A nanobody against a Janthinobacterium tetratricopeptide repeat protein

The binder covers a patch of helices and connecting loops near the C-terminal end of its target, a tetratricopeptide repeat protein from an unclassified Janthinobacterium. This surface mixes oily side chains with charged ones.

Target sequence: MIPLATEKMSKMQEIGRQARAEIAAGNPDAAQALLEKAWQLIPLPRAQCHDSVSLARGALRLMAFSGKPSLALRWISELENLPVSDLDPGPDFLQGVTYYELCDLRRAYEHFQRSFTMSKGRCFVDEDPKYLAFYREHAAKGK

Starting nanobody: QVQLQESGGGLVQPGGSLRLSCAASGTTIEINLMGWYRQAPGKERELVASIWDEENIWYAESVEGRFTISRDNVKNTLYLQMNSLKPEDTAMYYCRDYLTRSWGQGTQVTVSS

Computed backbone of the complex, before any changes:
Amino acid sequence: MIPLATEKMSKMQEIGRQARAEIAAGNPDAAQALLEKAWQLIPLPRAQCHDSVSLARGALRLMAFSGKPSLALRWISELENLPVSDLDPGPDFLQGVTYYELCDLRRAYEHFQRSFTMSKGRCFVDEDPKYLAFYREHAAKGK
Amino acid sequence: QVQLQESGGGLVQPGGSLRLSCAASGTTIEINLMGWYRQAPGKERELVASIWDEENIWYAESVEGRFTISRDNVKNTLYLQMNSLKPEDTAMYYCRDYLTRSWGQGTQVTVSS
Repeated sequence: MIPLATEKMSKMQEIGRQARAEIAAGNPDAAQALLEKAWQLIPLPRAQCHDSVSLARGALRLMAFSGKPSLALRWISELENLPVSDLDPGPDFLQGVTYYELCDLRRAYEHFQRSFTMSKGRCFVDEDPKYLAFYREHAAKGK
Repeated sequence: QVQLQESGGGLVQPGGSLRLSCAASGTTIEINLMGWYRQAPGKERELVASIWDEENIWYAESVEGRFTISRDNVKNTLYLQMNSLKPEDTAMYYCRDYLTRSWGQGTQVTVSS
């Protein structure tokens, strides 16, 4: 694993702050453009760079809750090609959120179920209760 | 209207035990994700245990092996059995229903010699 250079790390952190500010201002497309610039700072092959999973996961969360969840699909695609820990329920939870907000309820349930299994339900703690309500309804239907 | 009422707190010596109860009304705890939190003076509230069902229970590392979360579906009551208590366990303890985002008023646990 190769760490990112100090200058690139500082620039990535500044871009991250700007992207969060754009989301707060209601500008998800501008936030996405900023996150793409940060992504370009990570050297290829990205699977060997320590910060690639962290950035893609953070971008997924930011876009999933941005009001324009279709933008999250870009980061889901990147995470599929990265060494995400099998013990991390976060990416599956955020995919669940993304597909729920896109009204793809079958995929939403599948991802929430994987996240649930990894975390024994911890993944829903301190999140919007509508996702827990959705999961509970579909889990009960399977009985 | 959901109401959660904790009880069973008190003063105990290190190594002692307490059983906390959370009586619930307006919600059915058997089918809800439920949890126990604690808040020590000057600290943030932290999750100590959660239960979806008997096969899906999570514990914080600091309490694993010493605390047991459980429920009585007939009484609609959530429990936290606390064994081998330490001064670090001193806190106000709260139960929570995650579906409704409801909190109880808390019960104080004090562990001191």

Every effect described here comes from a computed rating of a predicted structure, so neither structures nor outcomes are measured. Residues are numbered sequentially along each chain, without an antibody numbering scheme. Each round is compared with the reference, the best design so far.

Problem: What happens when the starting nanobody takes L33F in CDR1 and N56D in CDR2?

Solution: Predicted affinity is far lower. In the reference, binder L33 rests on target L132, and binder N56 lies against target F116 and K120. The variant has no reliable placement, so the effects of the added bulk and the added charge cannot be separated.

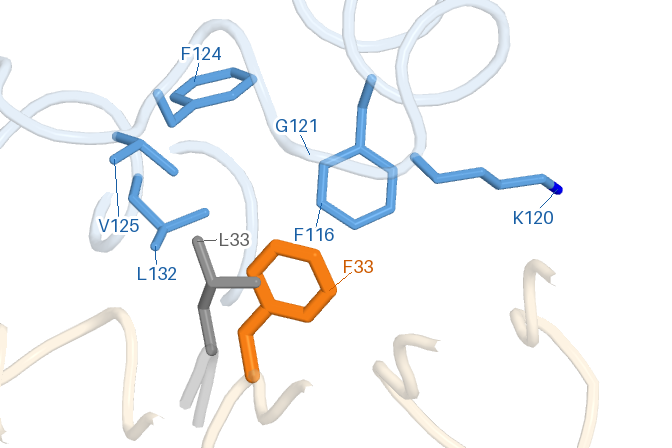
L33F near target F124, V125 and L132, with the old side chain gray, the new one orange and target residues blue. Here and below, any dashes link polar atoms that lie close in one sampled model; the text goes by what most predictions agree on, which may be fewer bonds.

Problem: How does the binder fare with N32E in CDR1 and N56Y in CDR2?

Solution: It scores far below the reference. N32 only grazes target R136, and although glutamate could in principle pair with that arginine, no trustworthy pose emerges to show it. Tyrosine also brings a large ring to the spot beside target F116 and K120, so either replacement could be responsible.

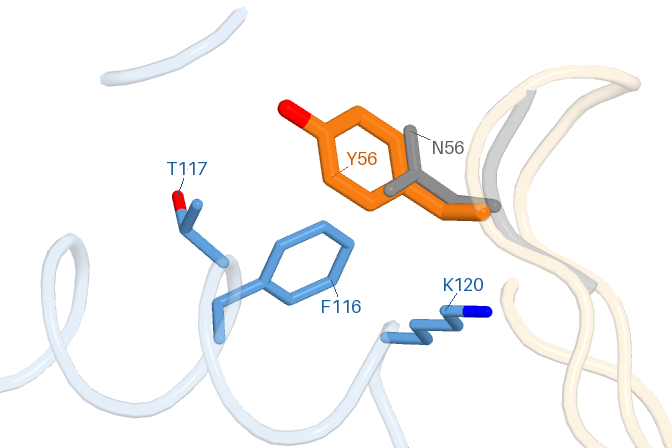
N56Y with target F116, T117 and K120.

Problem: What comes of I31W in CDR1 together with Y98K in CDR3?

Solution: The modelled interaction gets much weaker. Binder I31 hydrogen-bonds to target R136 through its backbone, while Y98 leans on target V125. A bulky ring at the first site or a charge at the second might disturb them, but the variant's position is too uncertain to tell.

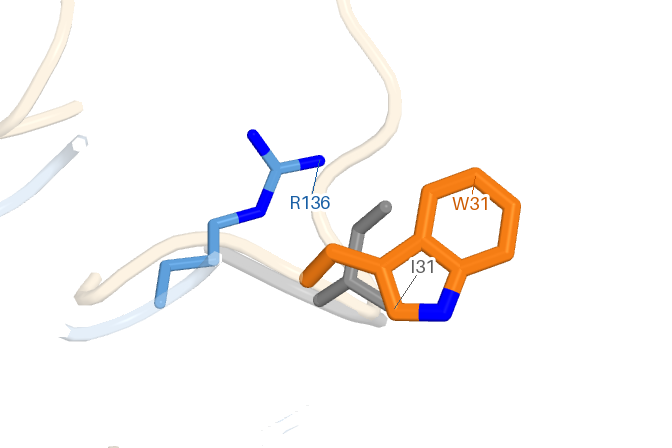
I31W beside target R136, with the variant laid onto the earlier design's pose.

Problem: What if N56Y is paired with R96N in CDR3?

Solution: Predicted affinity falls far below that of the reference. Asparagine lacks the charge behind R96's salt bridge to target D126. However, this variant has no dependable pose and also puts a ring beside target F116 and K120, so the bridge's own value stays unknown.

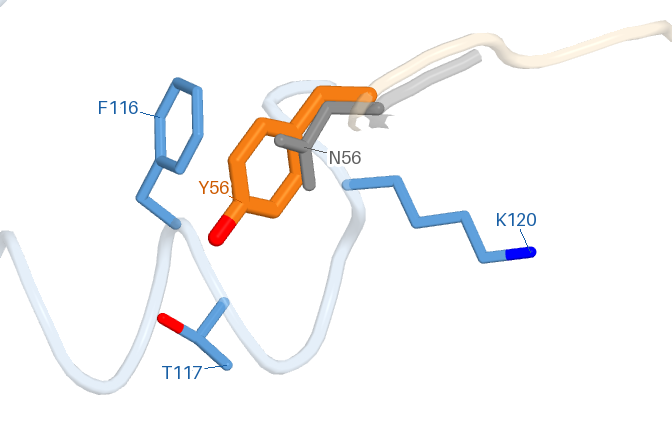
N56Y near target F116, T117 and K120.

Problem: What do W52Y in CDR2 and R101Q in CDR3 do?

Solution: The modelled interaction gets stronger, and this design becomes the reference. Binder W52 spreads over target F116, L132, Y135 and R136, whereas the smaller tyrosine keeps only F116 and R136. Q101 sits on target P129 as arginine did. Shedding a charge beside a nonpolar proline may help, though neither replacement is tested alone.

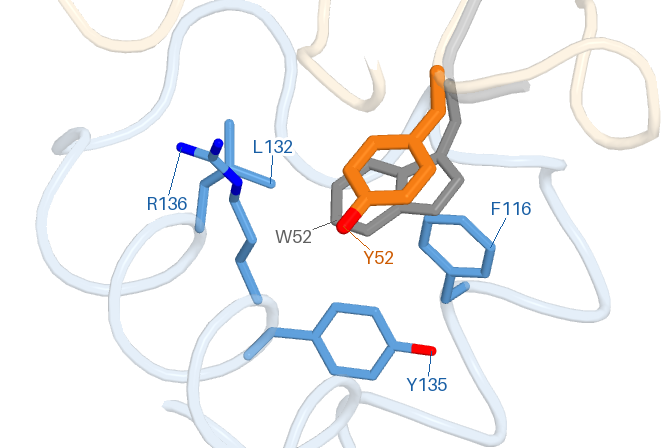
W52Y among target F116, L132, Y135 and R136.

Problem: What follows from I31G in CDR1 with Y52W, which restores the CDR2 tryptophan?

Solution: The variant scores above the reference and takes its place, now differing from the start by I31G and R101Q. Glycine keeps the hydrogen bond to target R136, which needs only backbone. Tryptophan regains target Y135 alongside F116 and R136, and its broader face may contribute. The gain belongs to the pair, and it comes even though binder R96 loses its salt bridge to target D126.

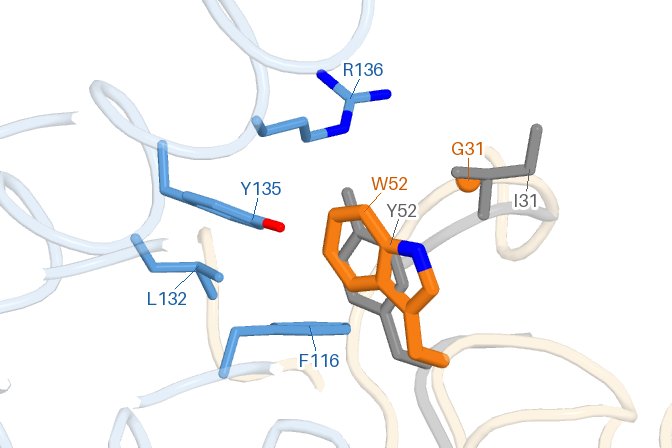
Y52W and I31G with target F116, L132, Y135 and R136.

Problem: How does N56Y behave alongside Y98D in CDR3?

Solution: Predicted affinity is much lower, and the binder cannot be placed with confidence. Aspartate puts a negative charge where tyrosine met target V125, next to the acidic D126, which could be unfavorable. Yet N56Y, beside target F116 and K120, has appeared in other heavy losses and might account for this one.

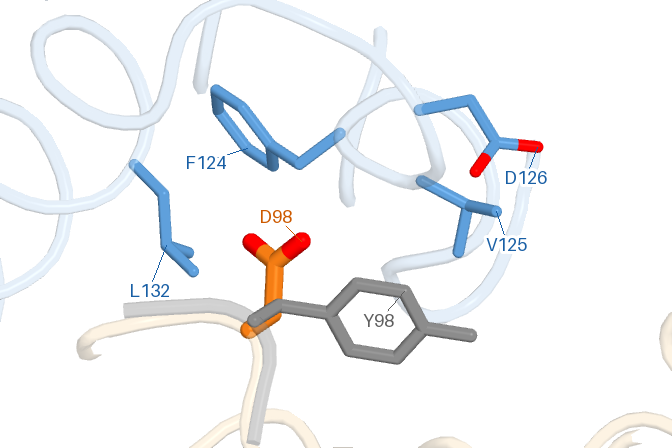
Y98D near target F124, V125, D126 and L132, with the variant laid onto the earlier design's pose.

Problem: What is the effect of N56S in CDR2 with L99N in CDR3?

Solution: The modelled interaction gets far weaker. Serine keeps the contacts with target F116 and K120. Binder L99 lies snugly on target A133 and R136, but the polar asparagine merely brushes L132 and R136. Lost nonpolar packing is a plausible cause, though serine may share the blame. Binder W52 reaches target L132 and the R96 salt bridge returns, without rescuing the design.

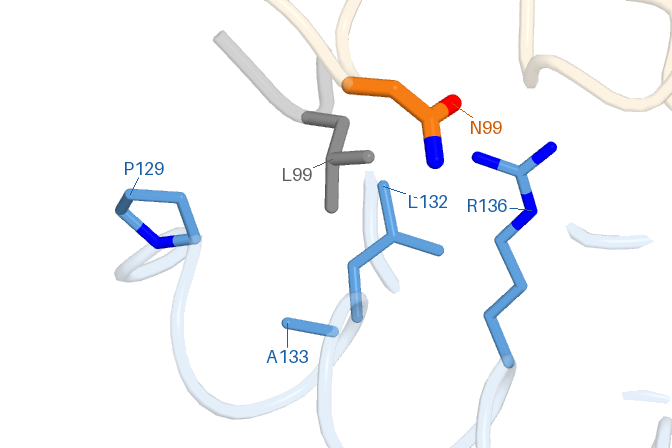
L99N facing target P129, L132, A133 and R136.

Problem: How do L33I in CDR1 and L99F in CDR3 compare with the leucines?

Solution: Together they score far below the reference. I33 still meets target L132, while F99 keeps target A133 but loses R136. Again binder W52 gains L132 and R96 regains its bridge. Both replacements are hydrophobic, which suggests that shape matters at one or both sites.

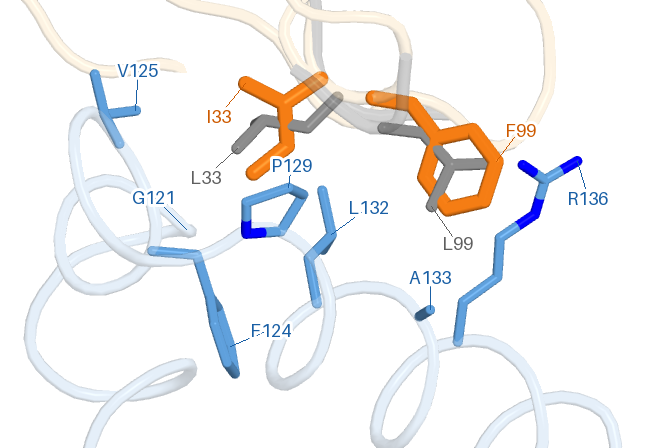
L99F and L33I with target F124, V125, L132, A133 and R136.

Problem: What about W52F in CDR2 combined with Q101M in CDR3?

Solution: Predicted affinity is lower. Phenylalanine holds target F116 but gives up Y135 and R136, while methionine stays on target P129. Binder L33 picks up target F124, and the R96 bridge forms. Tryptophan and tyrosine both reach R136, so losing that reach may be the cost, although Q101M cannot be excluded.

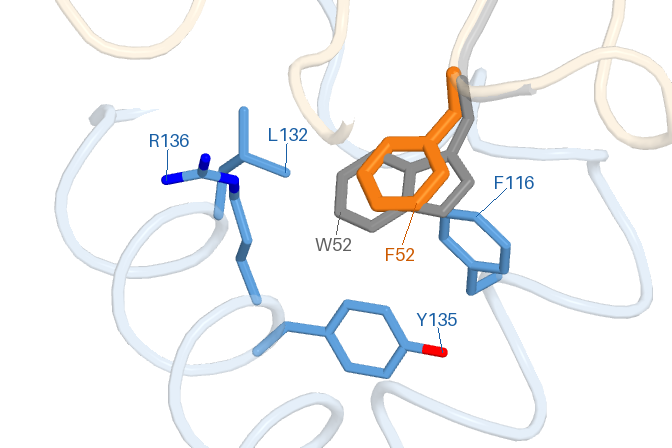
W52F with target F116, L132, Y135 and R136.

Problem: What does N56F in CDR2 do alone?

Solution: It makes the modelled interaction much weaker. The ring keeps target F116 and K120 and adds T117, and binder W58 gains K120. In the framework, however, Y37 loses its hydrogen bond to target D126 and L47 leaves target V125. The extra bulk seems to win local contact at the expense of the fit elsewhere.

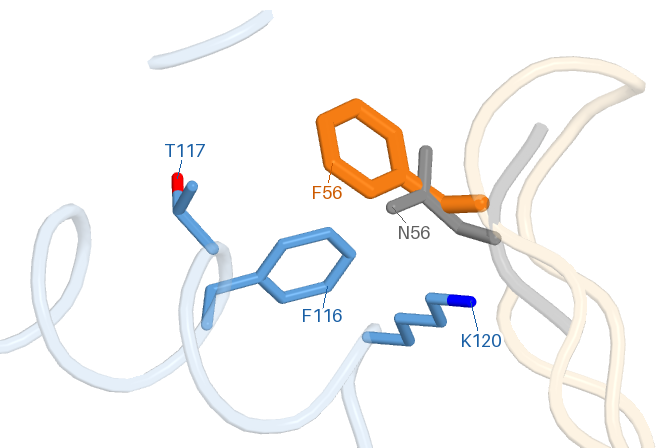
N56F against target F116, T117 and K120.

Problem: And what does N56D do alone?

Solution: The design scores far below the reference. Aspartate is about the size of asparagine and touches the same target residues, F116 and K120, so the contacts do not explain the drop. No salt bridge forms with the lysine, and an unpaired charge beside an aromatic ring may be costly.

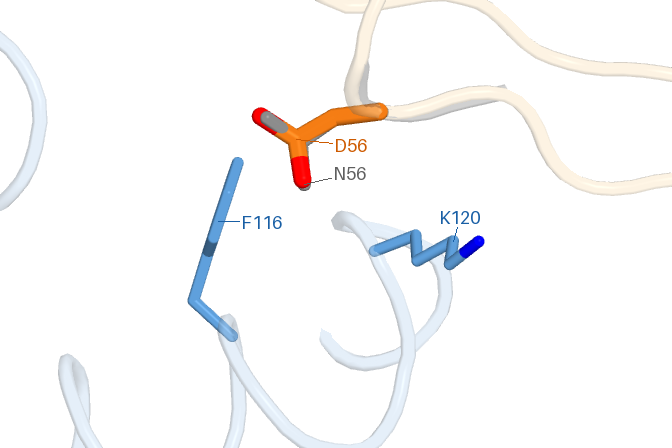
N56D beside target F116 and K120.

Problem: What results from Y98Q in CDR3?

Solution: Predicted affinity is higher, and Q98 is carried into the new reference. Glutamine touches target V125 as tyrosine did. Around it, binder L33 gains V125, Y37 settles against target D126, and R96 recovers its salt bridge to D126. A slimmer, neutral side chain probably lets these neighbors close in on the target's loop.

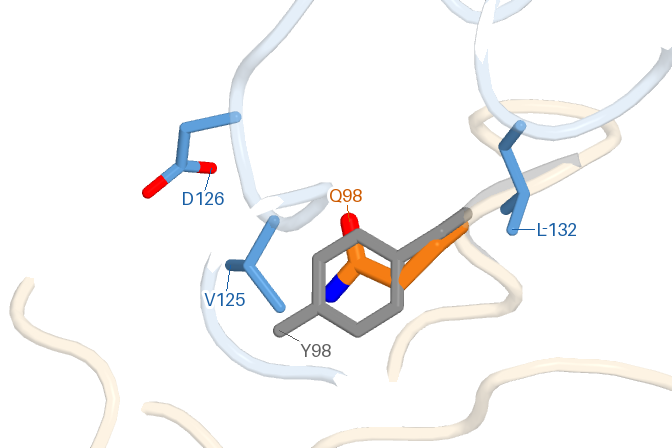
Y98Q with target V125, D126 and L132.

Problem: How does Q101F in CDR3 affect the design?

Solution: The modelled interaction gets far weaker. Phenylalanine still lies on target P129, but the binder as a whole shifts. Aromatic rings often stack well on proline, yet this one may be too broad and rigid for a spot where flexible chains have fitted.

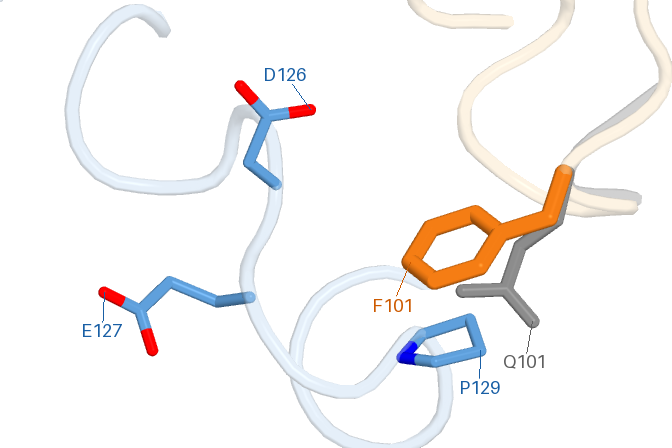
Q101F near target D126, E127 and P129.

Problem: What changes with W58F in CDR2?

Solution: Predicted affinity is about the same, and the reference keeps W58. Either ring lies against target R122, suggesting that a smaller aromatic face is enough for this arginine.

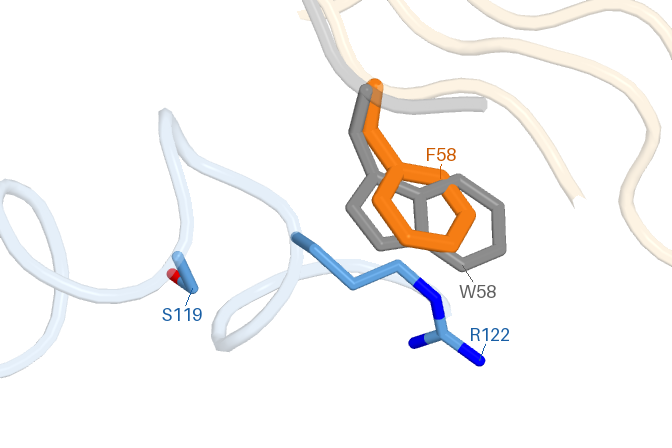
W58F beside target S119 and R122.

The best design comes from round 13 and carries I31G, Y98Q and R101Q. Its interface is confidently modelled, and its predicted affinity is far higher than at the start.

Final nanobody: QVQLQESGGGLVQPGGSLRLSCAASGTTIEGNLMGWYRQAPGKERELVASIWDEENIWYAESVEGRFTISRDNVKNTLYLQMNSLKPEDTAMYYCRDQLTQSWGQGTQVTVSS

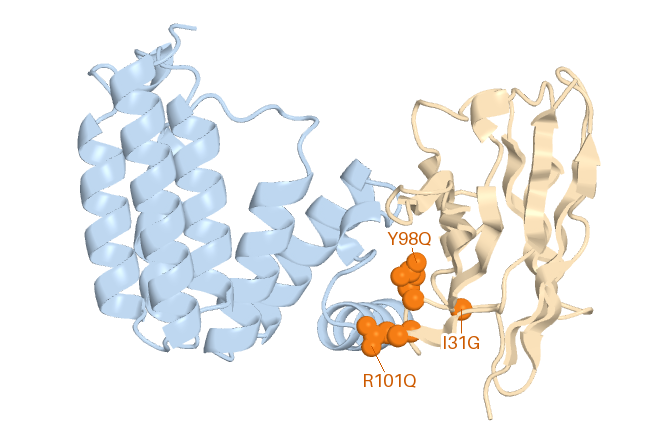
The final complex, with the target pale blue, the binder pale orange and side chains that differ from the start as orange spheres.

The predictions favor a binder that covers the target's nonpolar surface with well-fitted side chains. Binder L33 meets target F124, V125 and L132, and L99 meets L132, A133 and R136, with leucine the best-supported choice at both. Position 52 suits tryptophan, or possibly tyrosine, spanning target F116 and R136. Position 31 bonds to R136 through its backbone, so glycine suffices. Target R122 accepts tryptophan or phenylalanine at 58, with L47 alongside.

The predictions also favor neutral amides: asparagine at 56 by target F116 and K120, glutamine at 98 on V125, and glutamine at 101 on P129. Binder Y37 and R96 engage target D126, though the salt bridge alone does not track the outcomes. The clearest things to avoid are phenylalanine or aspartate at 56 and phenylalanine at 101. Charges at 98 and replacements for the leucines also fare badly, but only in pairs, so those warnings are less certain.